Side-chain changes in a nanobody directed at an ABC-type quaternary amine transporter

The target is an ABC-type quaternary amine transporter, or possibly one domain of it: MTAVVEVENVTRVFAAARSSVTALDDVSLSVAPGEFVSLIGPSGCGKSTLLRLIADLDEPTSGTVSVFGKTARRARLDQDYGIAFQQAGLLPWRTVAANIGLPLELHKVPASARKSRVAELLALVGLEEFAGHYPDQLSGGMQQRVAIARALAEKPRLLLMDEPFGALDEMTRERMQTELVRLCAETGAAVVFVTHSIPEAVFLSDRVVVMTPRPGRVTRVIEVRLGPASDRGERLRESADFYATVTAVREALHGDGASLPVGVETR

The starting nanobody, numbered sequentially along its chain, is: QVQLQESGGGLVQAGGSLRLSCAASGSISDNYFMTWYRQAPGKQREWVATMESNGTLFYASSVEGRFTLSRDNAKNTVYLQMNSLKPEDTAVYYCNLVQSYLSYWGQGTQVTVSS

This is the structural model for those sequences.
């Protein structure tokens, strides 16, 4: 089965005035079609750097990144993925609807089809009444929902997300997590998701990739065996299996490496 | 891949004028947005003005009529002409370019308007 994302032996070194900083050291990772993978690790571990390399927002010092069998640069130029960052990055001179529709506009989707898709996305993120509003009329959480809707506009088969729910309150975050899992199950999208929240990573993912402090390396890959994404509802967070998996991830972050009873695998 | 360099900031009396420049270098596509933002001490970054690649101009209401964007395509440079400056225009002004989902920022240039 061909991986959607293939990171092979990637190292990223930044030159500083008097020294160099190795952000990532010999990192390898693959993501299967439809697979939800979270990256987690301590601050400065390079998880956002890795995401940026996959998105061609940065270039590796050595190693290779491929996306859909193409170079990362080619995949970006072909607009093969949706992307959402913790900071929403909305265009302040455009309405909510115009922000969401931007990817469709750039690919010259006809106006009637764009309008229909944007209406669908507004309903998805619960912002139907704000279509004509501007970003400065929205809360940070609302702006983030617009950015997520924009990332989904072309029904991408790959989503790249860097702490996309960080500005949201707890209730909104949990609702958006549930909606994201449901949407990915419906579309078959693969996801690479950066977070610092262990419960979030476990709730969303098929695998959780645990990274070391700088220089970032993959220290564990934990399979999440909580049933199919379509069955992950709000009650999942109260189950014994959920807490066991959360514990395994927490222990991997502290370097313990202990296996969980539910078949957690280490690397 | 794209670098932005702002210039033209400084100290000016209220009612005066300044012209900011943002020179872009690197690989610039046919579809981009060139934008000025500003950030006053203790405040959030505020959108000021944008030029879309087709030449369409947008201004924040707080600066409309006083600020004017223009472009020199031969130099890949966007200018912000700031007239009738007020003390509340005091801020660090940042140039921003967005293309192909990438956002590039300059280091900023200080504008100080004394009363």
């Amino acid at each position: 089965m061909t991986a959607v994302v293939e990171v092979e032996n990637v190292t990223r070194v930044f030159a500083a005035a008097r020294s160099s900083v190795t952000a990532l050291d010999d990192v390898s990772l693959s993501v299967a079609p439809g697979e939800f993978v979270s990256l987690i690790g301590p601050s400065g571990c390079g998880k956002s750097t890795l995401l940026r390399l996959i998105a061609d927002l940065d270039e590796p010092t050595s190693g290779t990144v491929s996306v859909f069998g193409k170079t990362a640069r080619r995949a970006r130029l072909d607009q093969d993925y949706g992307i959402a960052f913790q900071q929403a990055g909305l265009l302040p001179w455009r309405t909510v609807a115009a922000n969401i529709g931007l990817p469709l506009e750039l690919h010259k989707v006809p106006a009637s089809a764009r309008k229909s898709r944007v209406a669908e996305l507004l309903a998805l993120v619960g912002l139907e009444e704000f279509a004509g509003h501007y970003p400065d009329q929205l809360s940070g959480g609302m702006q983030q929902r617009v950015a997520i809707a924009r990332a989904l506009a072309e029904k991408p088969r790959l989503l790249l997300m860097d702490e996309p729910f960080g500005a949201l309150d707890e209730m909104t975050r949990e609702r958006m997590q549930t909606e994201l899992v449901r949407l990915c199950a419906e579309t078959g999208a693969a996801v690479v998701f950066v977070t610092h929240s262990i419960p979030e990573a476990v709730f969303l993912s098929d695998r959780v990739v645990v990274m070391t402090p700088r220089p970032g390396r993959v220290t564990r890959v934990i399979e999440v065996r909580l049933g199919p994404a379509s069955d992950r509802g709000e009650r999942l967070r109260e189950s014994a299996d959920f807490y066991a998996t959360v514990t395994a991830v927490r222990e991997a972050l502290h370097g313990d490496g202990a296996s969980l009873p539910v078949g957690v695998e280490t690397r | 891949q794209v670098q932005l360099q702002e210039s033209g900031g400084g100290l000016v009396q209220a009612g005066g004028s300044l012209r900011l420049s943002c020179a872009a270098s690197g690989s610039i596509s046919d579809n981009y947005f060139m934008t000025w933002y500003r950030q006053a001490p203790g405040k959030q970054r505020e959108w000021v003005a944008t030029m879309e690649s087709n030449g369409t101009l947008f201004y924040a209401s707080s600066v409309e009529g006083r600020f004017t964007l223009s472009r020199d395509n031969a130099k890949n440079t966007v200018y912000l002409q700031m007239n009738s400056l007020k003390p509340e225009d005091t801020a660090v002004y940042y140039c921003n370019l967005v293309q192909s989902y990438l956002s590039y920022w300059g280091q900023g240039t200080q504008v100080t308007v004394s009363s």

All structures and binding effects described here are computed, not measured.

The first round makes the change Glu52→Phe in the binder's CDR2, and predicted affinity is much lower. Glu52 forms a hydrogen bond with the target's Trp93 and a salt bridge with its Arg94, both in a loop. Phenylalanine can form neither, which may be why the variant has no reliably modelled binding position. The starting sequence remains the working design.

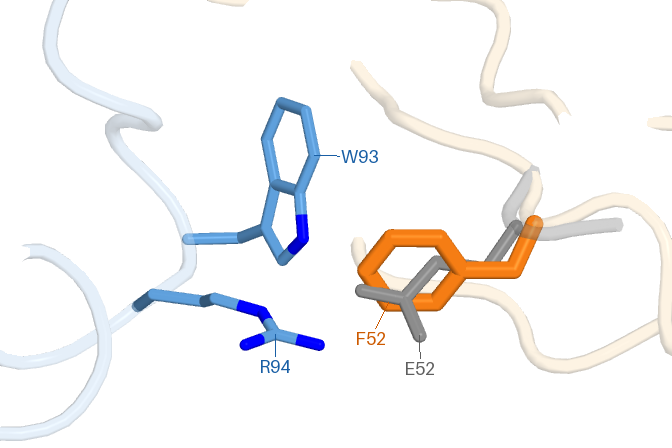
Glu52→Phe beside the target's Trp93 and Arg94, with the variant laid onto the earlier pose, the old side chain in gray, the new one in orange and target residues in blue. Dashes in these pictures mark polar contacts in a single prediction; only those that persist from model to model count as bonds in the text.

Phe58→Tyr, also in CDR2, is predicted to be harmless, leaving affinity about the same. Either ring rests against the target's Trp93, so the added hydroxyl seems to be tolerated. Elsewhere, the binder's Ser27 gains a hydrogen bond to the target's Arg73 and its Tyr101 reaches the target's Ile83, without evident benefit. The change is not kept.

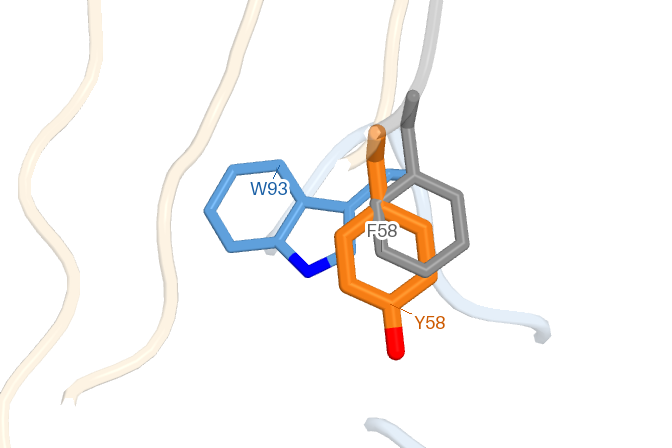
Phe58→Tyr next to the target's Trp93.

With Ser100→His in CDR3, the nanobody is predicted to bind more tightly. Serine only grazes the target's Arg76, whereas histidine hydrogen-bonds to it through its own backbone and lies against the neighbouring Leu77, in a target helix. The binder's Tyr101 also gains a hydrogen bond to the backbone of the target's Tyr81 and a contact with Ile83. A better seating of CDR3 as a whole may therefore explain the gain, and His100 enters the working design.

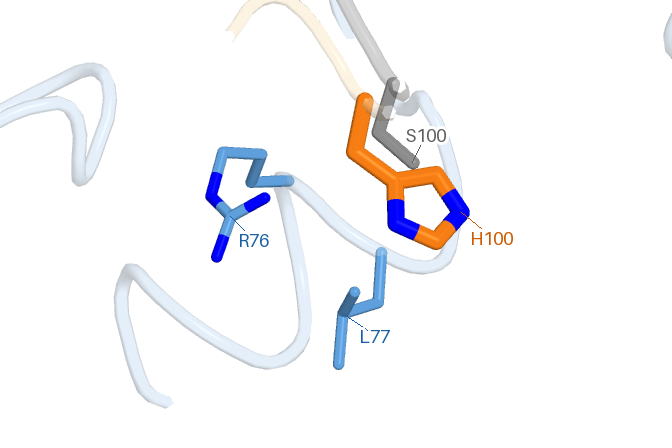
Ser100→His with the target's Arg76 and Leu77.

The fourth round combines Val98→Leu and Tyr101→Arg, both in CDR3, and predicted affinity is higher. Val98 has no consistent contact, and the longer leucine just reaches the target's Leu91. Arg101 retains the tyrosine's hydrogen bond to the Tyr81 backbone and its contact with Ile83, but now lies against Tyr81 instead of Arg76 and Gln79. Arginine plausibly suits this site because its flexible stem can follow nonpolar surfaces while its tip donates hydrogen bonds. The contributions of the two changes cannot be separated, and both are carried forward.

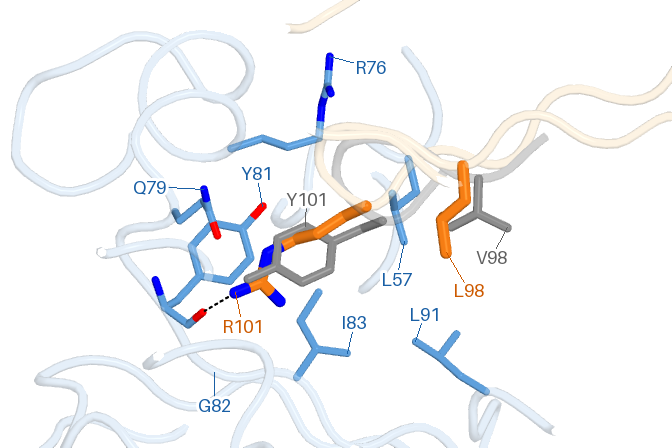
Tyr101→Arg and Val98→Leu among target residues including Arg76, Gln79, Tyr81, Ile83 and Leu91.

Glu52→Tyr in CDR2 together with Leu102→Met in CDR3 is predicted to be very harmful. No trustworthy arrangement of the complex emerges. In the working design, the binder's Leu102 sits against the target's Leu57 and Arg76, while Glu52 bonds to Trp93 and Arg94 despite the like charge of the target's Glu105 nearby. Tyrosine would remove that repulsion, but the salt bridge with it. The first round suggests that an aromatic ring at 52 could account for the loss, although methionine is not tested alone. Both changes are dropped.

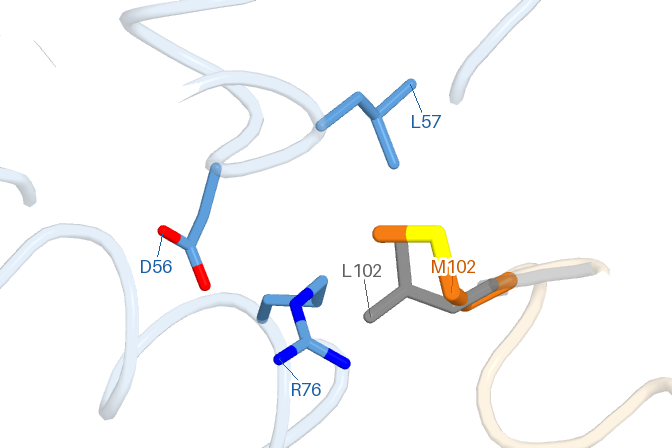
Leu102→Met near the target's Asp56, Leu57 and Arg76, with the variant laid onto the earlier pose.

Predicted affinity is higher after His100→Asp in CDR3. Aspartate makes the same backbone hydrogen bond to the target's Arg76 and the same contact with Leu77, so the contacts do not explain the difference. A negative charge near Arg76 may be favourable, though no salt bridge appears in this model. Asp100 joins Leu98 and Arg101 in the working design.

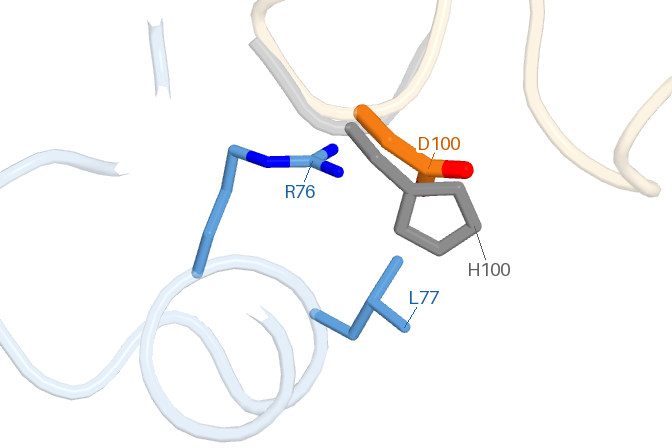
His100→Asp with the target's Arg76 and Leu77.

In the seventh round, Thr35→Met in CDR1 is paired with Arg101→Trp in CDR3, and the variant is predicted to bind much more weakly. Methionine makes fuller contact with the target's Trp93 than threonine does. Tryptophan, however, leaves Tyr81 and Ile83 for the target's Leu102, Pro103 and Arg150, giving up the hydrogen bond to the Tyr81 backbone. The binder's Asn31 also loses touch with the target's Leu106. The new contacts apparently do not replace the old, but either change could be responsible, and neither is kept.

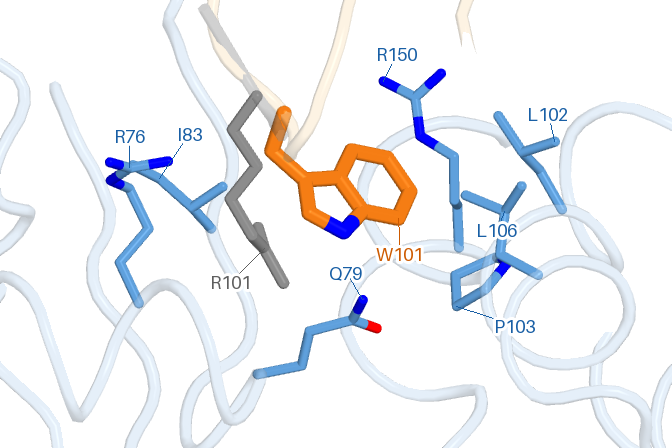
Arg101→Trp among target residues including Ile83, Leu102, Pro103 and Arg150.

The pairing of Phe58→Ser in CDR2 with Asp100→Trp in CDR3 gives much lower predicted affinity. Serine still touches the target's Trp93, but offers far less surface than a ring. Tryptophan lies against the target's Gln79, without the backbone hydrogen bond to Arg76 or the contact with Leu77. Both sites may thus be weakened, and the working design stays as it is.

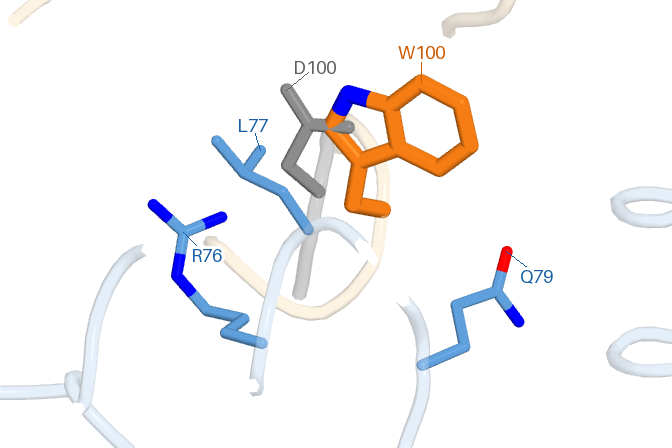
Asp100→Trp near the target's Arg76, Leu77 and Gln79.

Asn31→Thr in CDR1, made alongside Asp100→His in CDR3, is predicted to be harmful. The nanobody shifts on the target, and neither new residue holds a lasting contact, so the links from position 31 to Leu106 and from position 100 to Arg76 and Leu77 disappear. The binder's Tyr32 now meets the target's Glu105 and Leu106, hydrogen-bonding to the former, while Arg101 lets go of Tyr81. Restoring histidine undoes the sixth round and could explain a decline by itself. Histidine did reach the target when Asn31 was present, however, which suggests that threonine contributes to the shift. The pair is discarded.

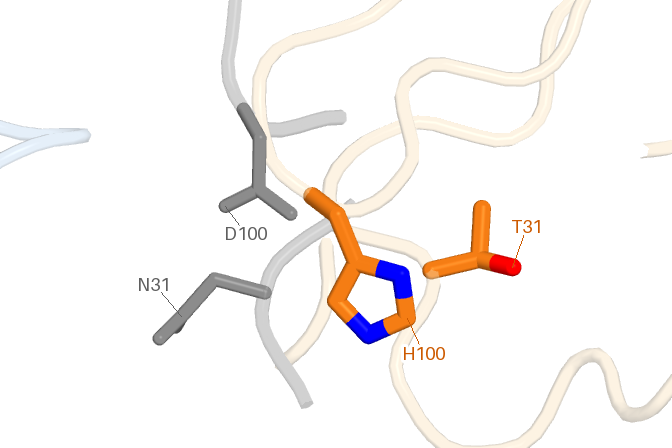
Asp100→His and Asn31→Thr, with the old binder laid onto the new pose and no target residue close enough to be drawn.

The tenth round makes Phe58→Trp in CDR2, and the nanobody is predicted to bind far more weakly. The larger ring still meets the target's Trp93, and the binder's Phe33 even gains a contact with Arg94, so the contacts offer no clear explanation. Since tyrosine is tolerated here, the site may accommodate a single ring better than a fused pair. Phe58 is retained.

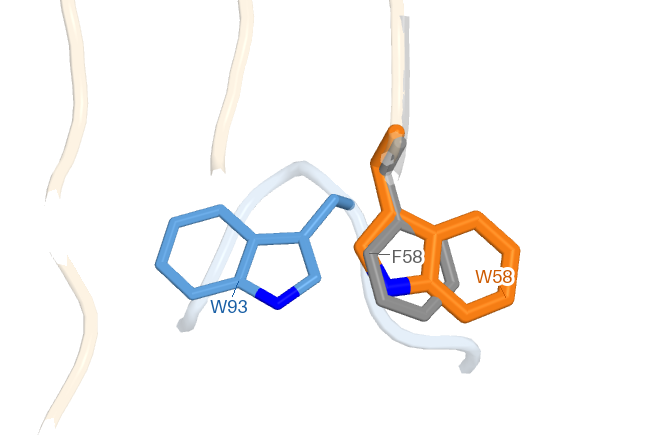
Phe58→Trp next to the target's Trp93.

Thr35→Ser in CDR1 leaves predicted affinity essentially unchanged. Both small residues merely brush the target's Trp93, so the methyl group of threonine probably contributes little. The working design keeps Thr35.

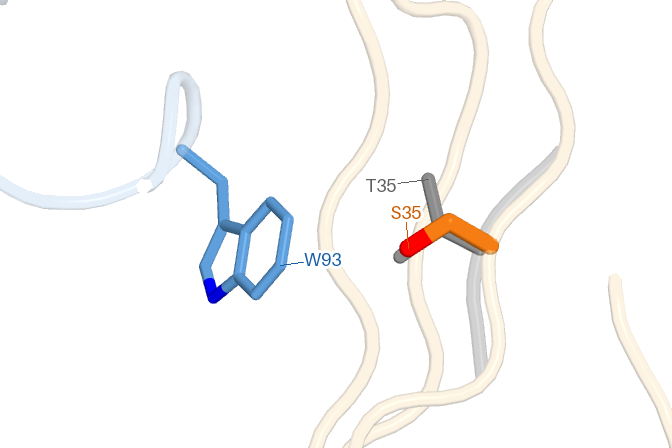
Thr35→Ser near the target's Trp93.

Arg101→Val in CDR3 is predicted to be strongly harmful. Valine is short and has no side-chain hydrogen-bond donor. It loses the target's Tyr81 and Ile83 and makes only a glancing contact with Leu106. The nanobody moves, and its Asp100 comes away from Arg76 and Leu77, although its Phe33 picks up the target's Arg94. Because this change is made alone, it suggests that Arg101 helps hold the neighbouring part of CDR3 in place, and the arginine stays.

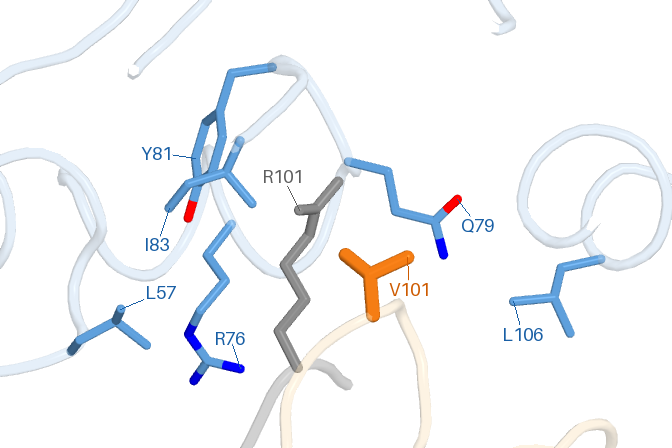
Arg101→Val among target residues including Arg76, Tyr81, Ile83 and Leu106.

When Leu98→Phe and Arg101→Ile are made together in CDR3, predicted affinity is much lower. Phenylalanine exchanges a light contact with the target's Leu91 for packing against the target's Leu102, while isoleucine loses Tyr81 and only skims Ile83 and Phe85. In the shifted complex, the binder's Asn31 leaves Leu106, and Asp100 gains a salt bridge with Arg76 but loses its backbone hydrogen bond and its contact with Leu77. The resemblance to the valine variant points to the loss of Arg101, without clearing Phe98. Neither change is adopted.

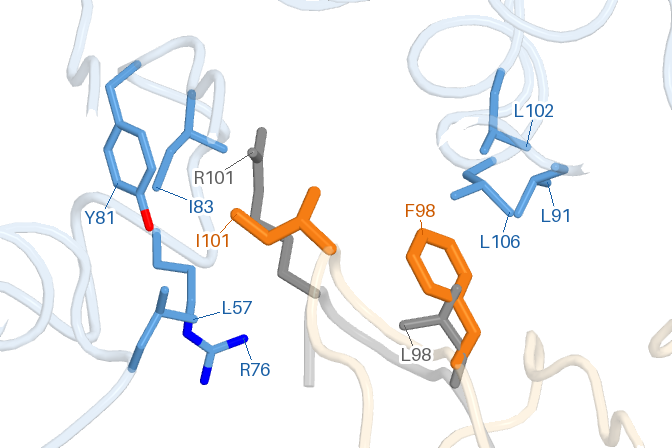
Arg101→Ile and Leu98→Phe among target residues including Tyr81, Ile83, Leu91 and Leu102.

A variant carrying Thr50→Ile in CDR2 and Asp100→Glu in CDR3 is predicted to bind much more weakly. It cannot be placed on the target with confidence, so only the old contacts offer clues. Thr50 lies against the target's Trp93, where the bulkier isoleucine might cause crowding. Glutamate preserves the charge of Asp100 but is longer, and may fit differently beside Arg76 and Leu77. The working design is unchanged.

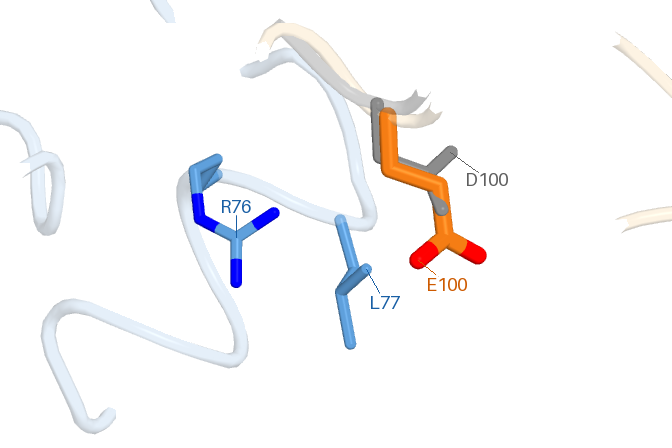
Asp100→Glu near the target's Arg76 and Leu77, with the variant laid onto the earlier pose.

Thr50→Ile in CDR2 with Asp100→Val in CDR3 is predicted to be very harmful. Again the model settles on no dependable binding position. Valine removes the charge beside the target's Arg76 and adds branching next to the backbone that bonds to it. Ile50, shared with the previous round, is a plausible common cause, but it is never tested alone, so the effects of glutamate and valine at 100 remain uncertain. This pair is also set aside.

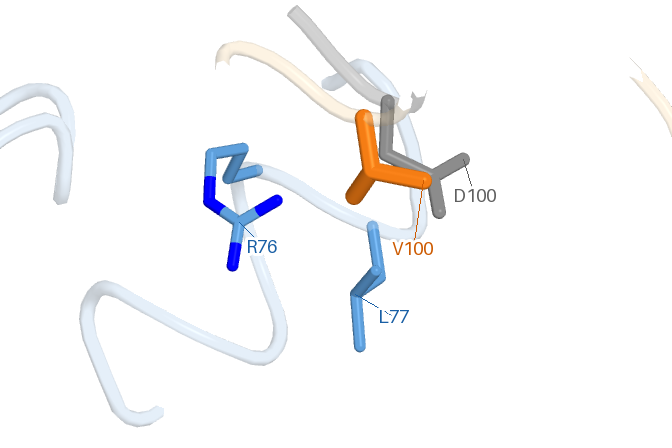
Asp100→Val near the target's Arg76 and Leu77, with the variant laid onto the earlier pose.

The best design overall is the one reached in the sixth round, which differs from the start by Val98→Leu, Ser100→Asp and Tyr101→Arg. Its interface is modelled with confidence, and its predicted affinity is much higher than that of the starting nanobody. Its sequence is: QVQLQESGGGLVQAGGSLRLSCAASGSISDNYFMTWYRQAPGKQREWVATMESNGTLFYASSVEGRFTLSRDNAKNTVYLQMNSLKPEDTAVYYCNLLQDRLSYWGQGTQVTVSS

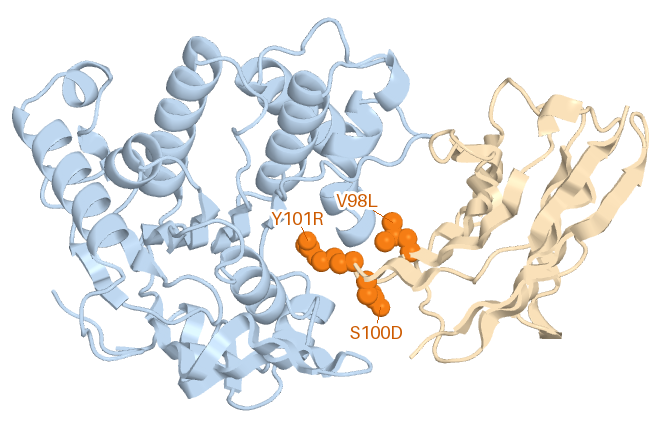
The whole final complex, with the target in pale blue, the binder in pale orange and the side chains that differ from the start as orange spheres.

The predictions favour a binder that holds two parts of this target. The first centres on the target's Trp93, which is surrounded by the binder's Phe33, framework Trp47, Thr50, Glu52 and Phe58. Phe33 extends this patch to the target's Leu91 and Leu102, Trp47 extends it to Pro92, and Asn31 touches Leu106 nearby. The preferred residues are glutamate at 52 to pair with Arg94, phenylalanine or tyrosine at 58, and threonine or serine at 35. Aromatic residues at 52 and tryptophan at 58 are best avoided, and isoleucine at 50 is suspect.

The second part is held by CDR3, where all the predicted gains arise. Position 100 does best as aspartate, with its backbone bonded to the target's Arg76 and a contact with Leu77. Position 101 favours a long side chain able to hydrogen-bond to the Tyr81 backbone while lying against Ile83, as arginine does in the company of Leu98. The binder's Leu102 covers the target's Leu57 and Arg76. Every variant with valine, isoleucine or tryptophan at 101 is predicted to bind much more weakly, and the predictions consistently disfavour trading these hydrogen bonds for nonpolar contact elsewhere.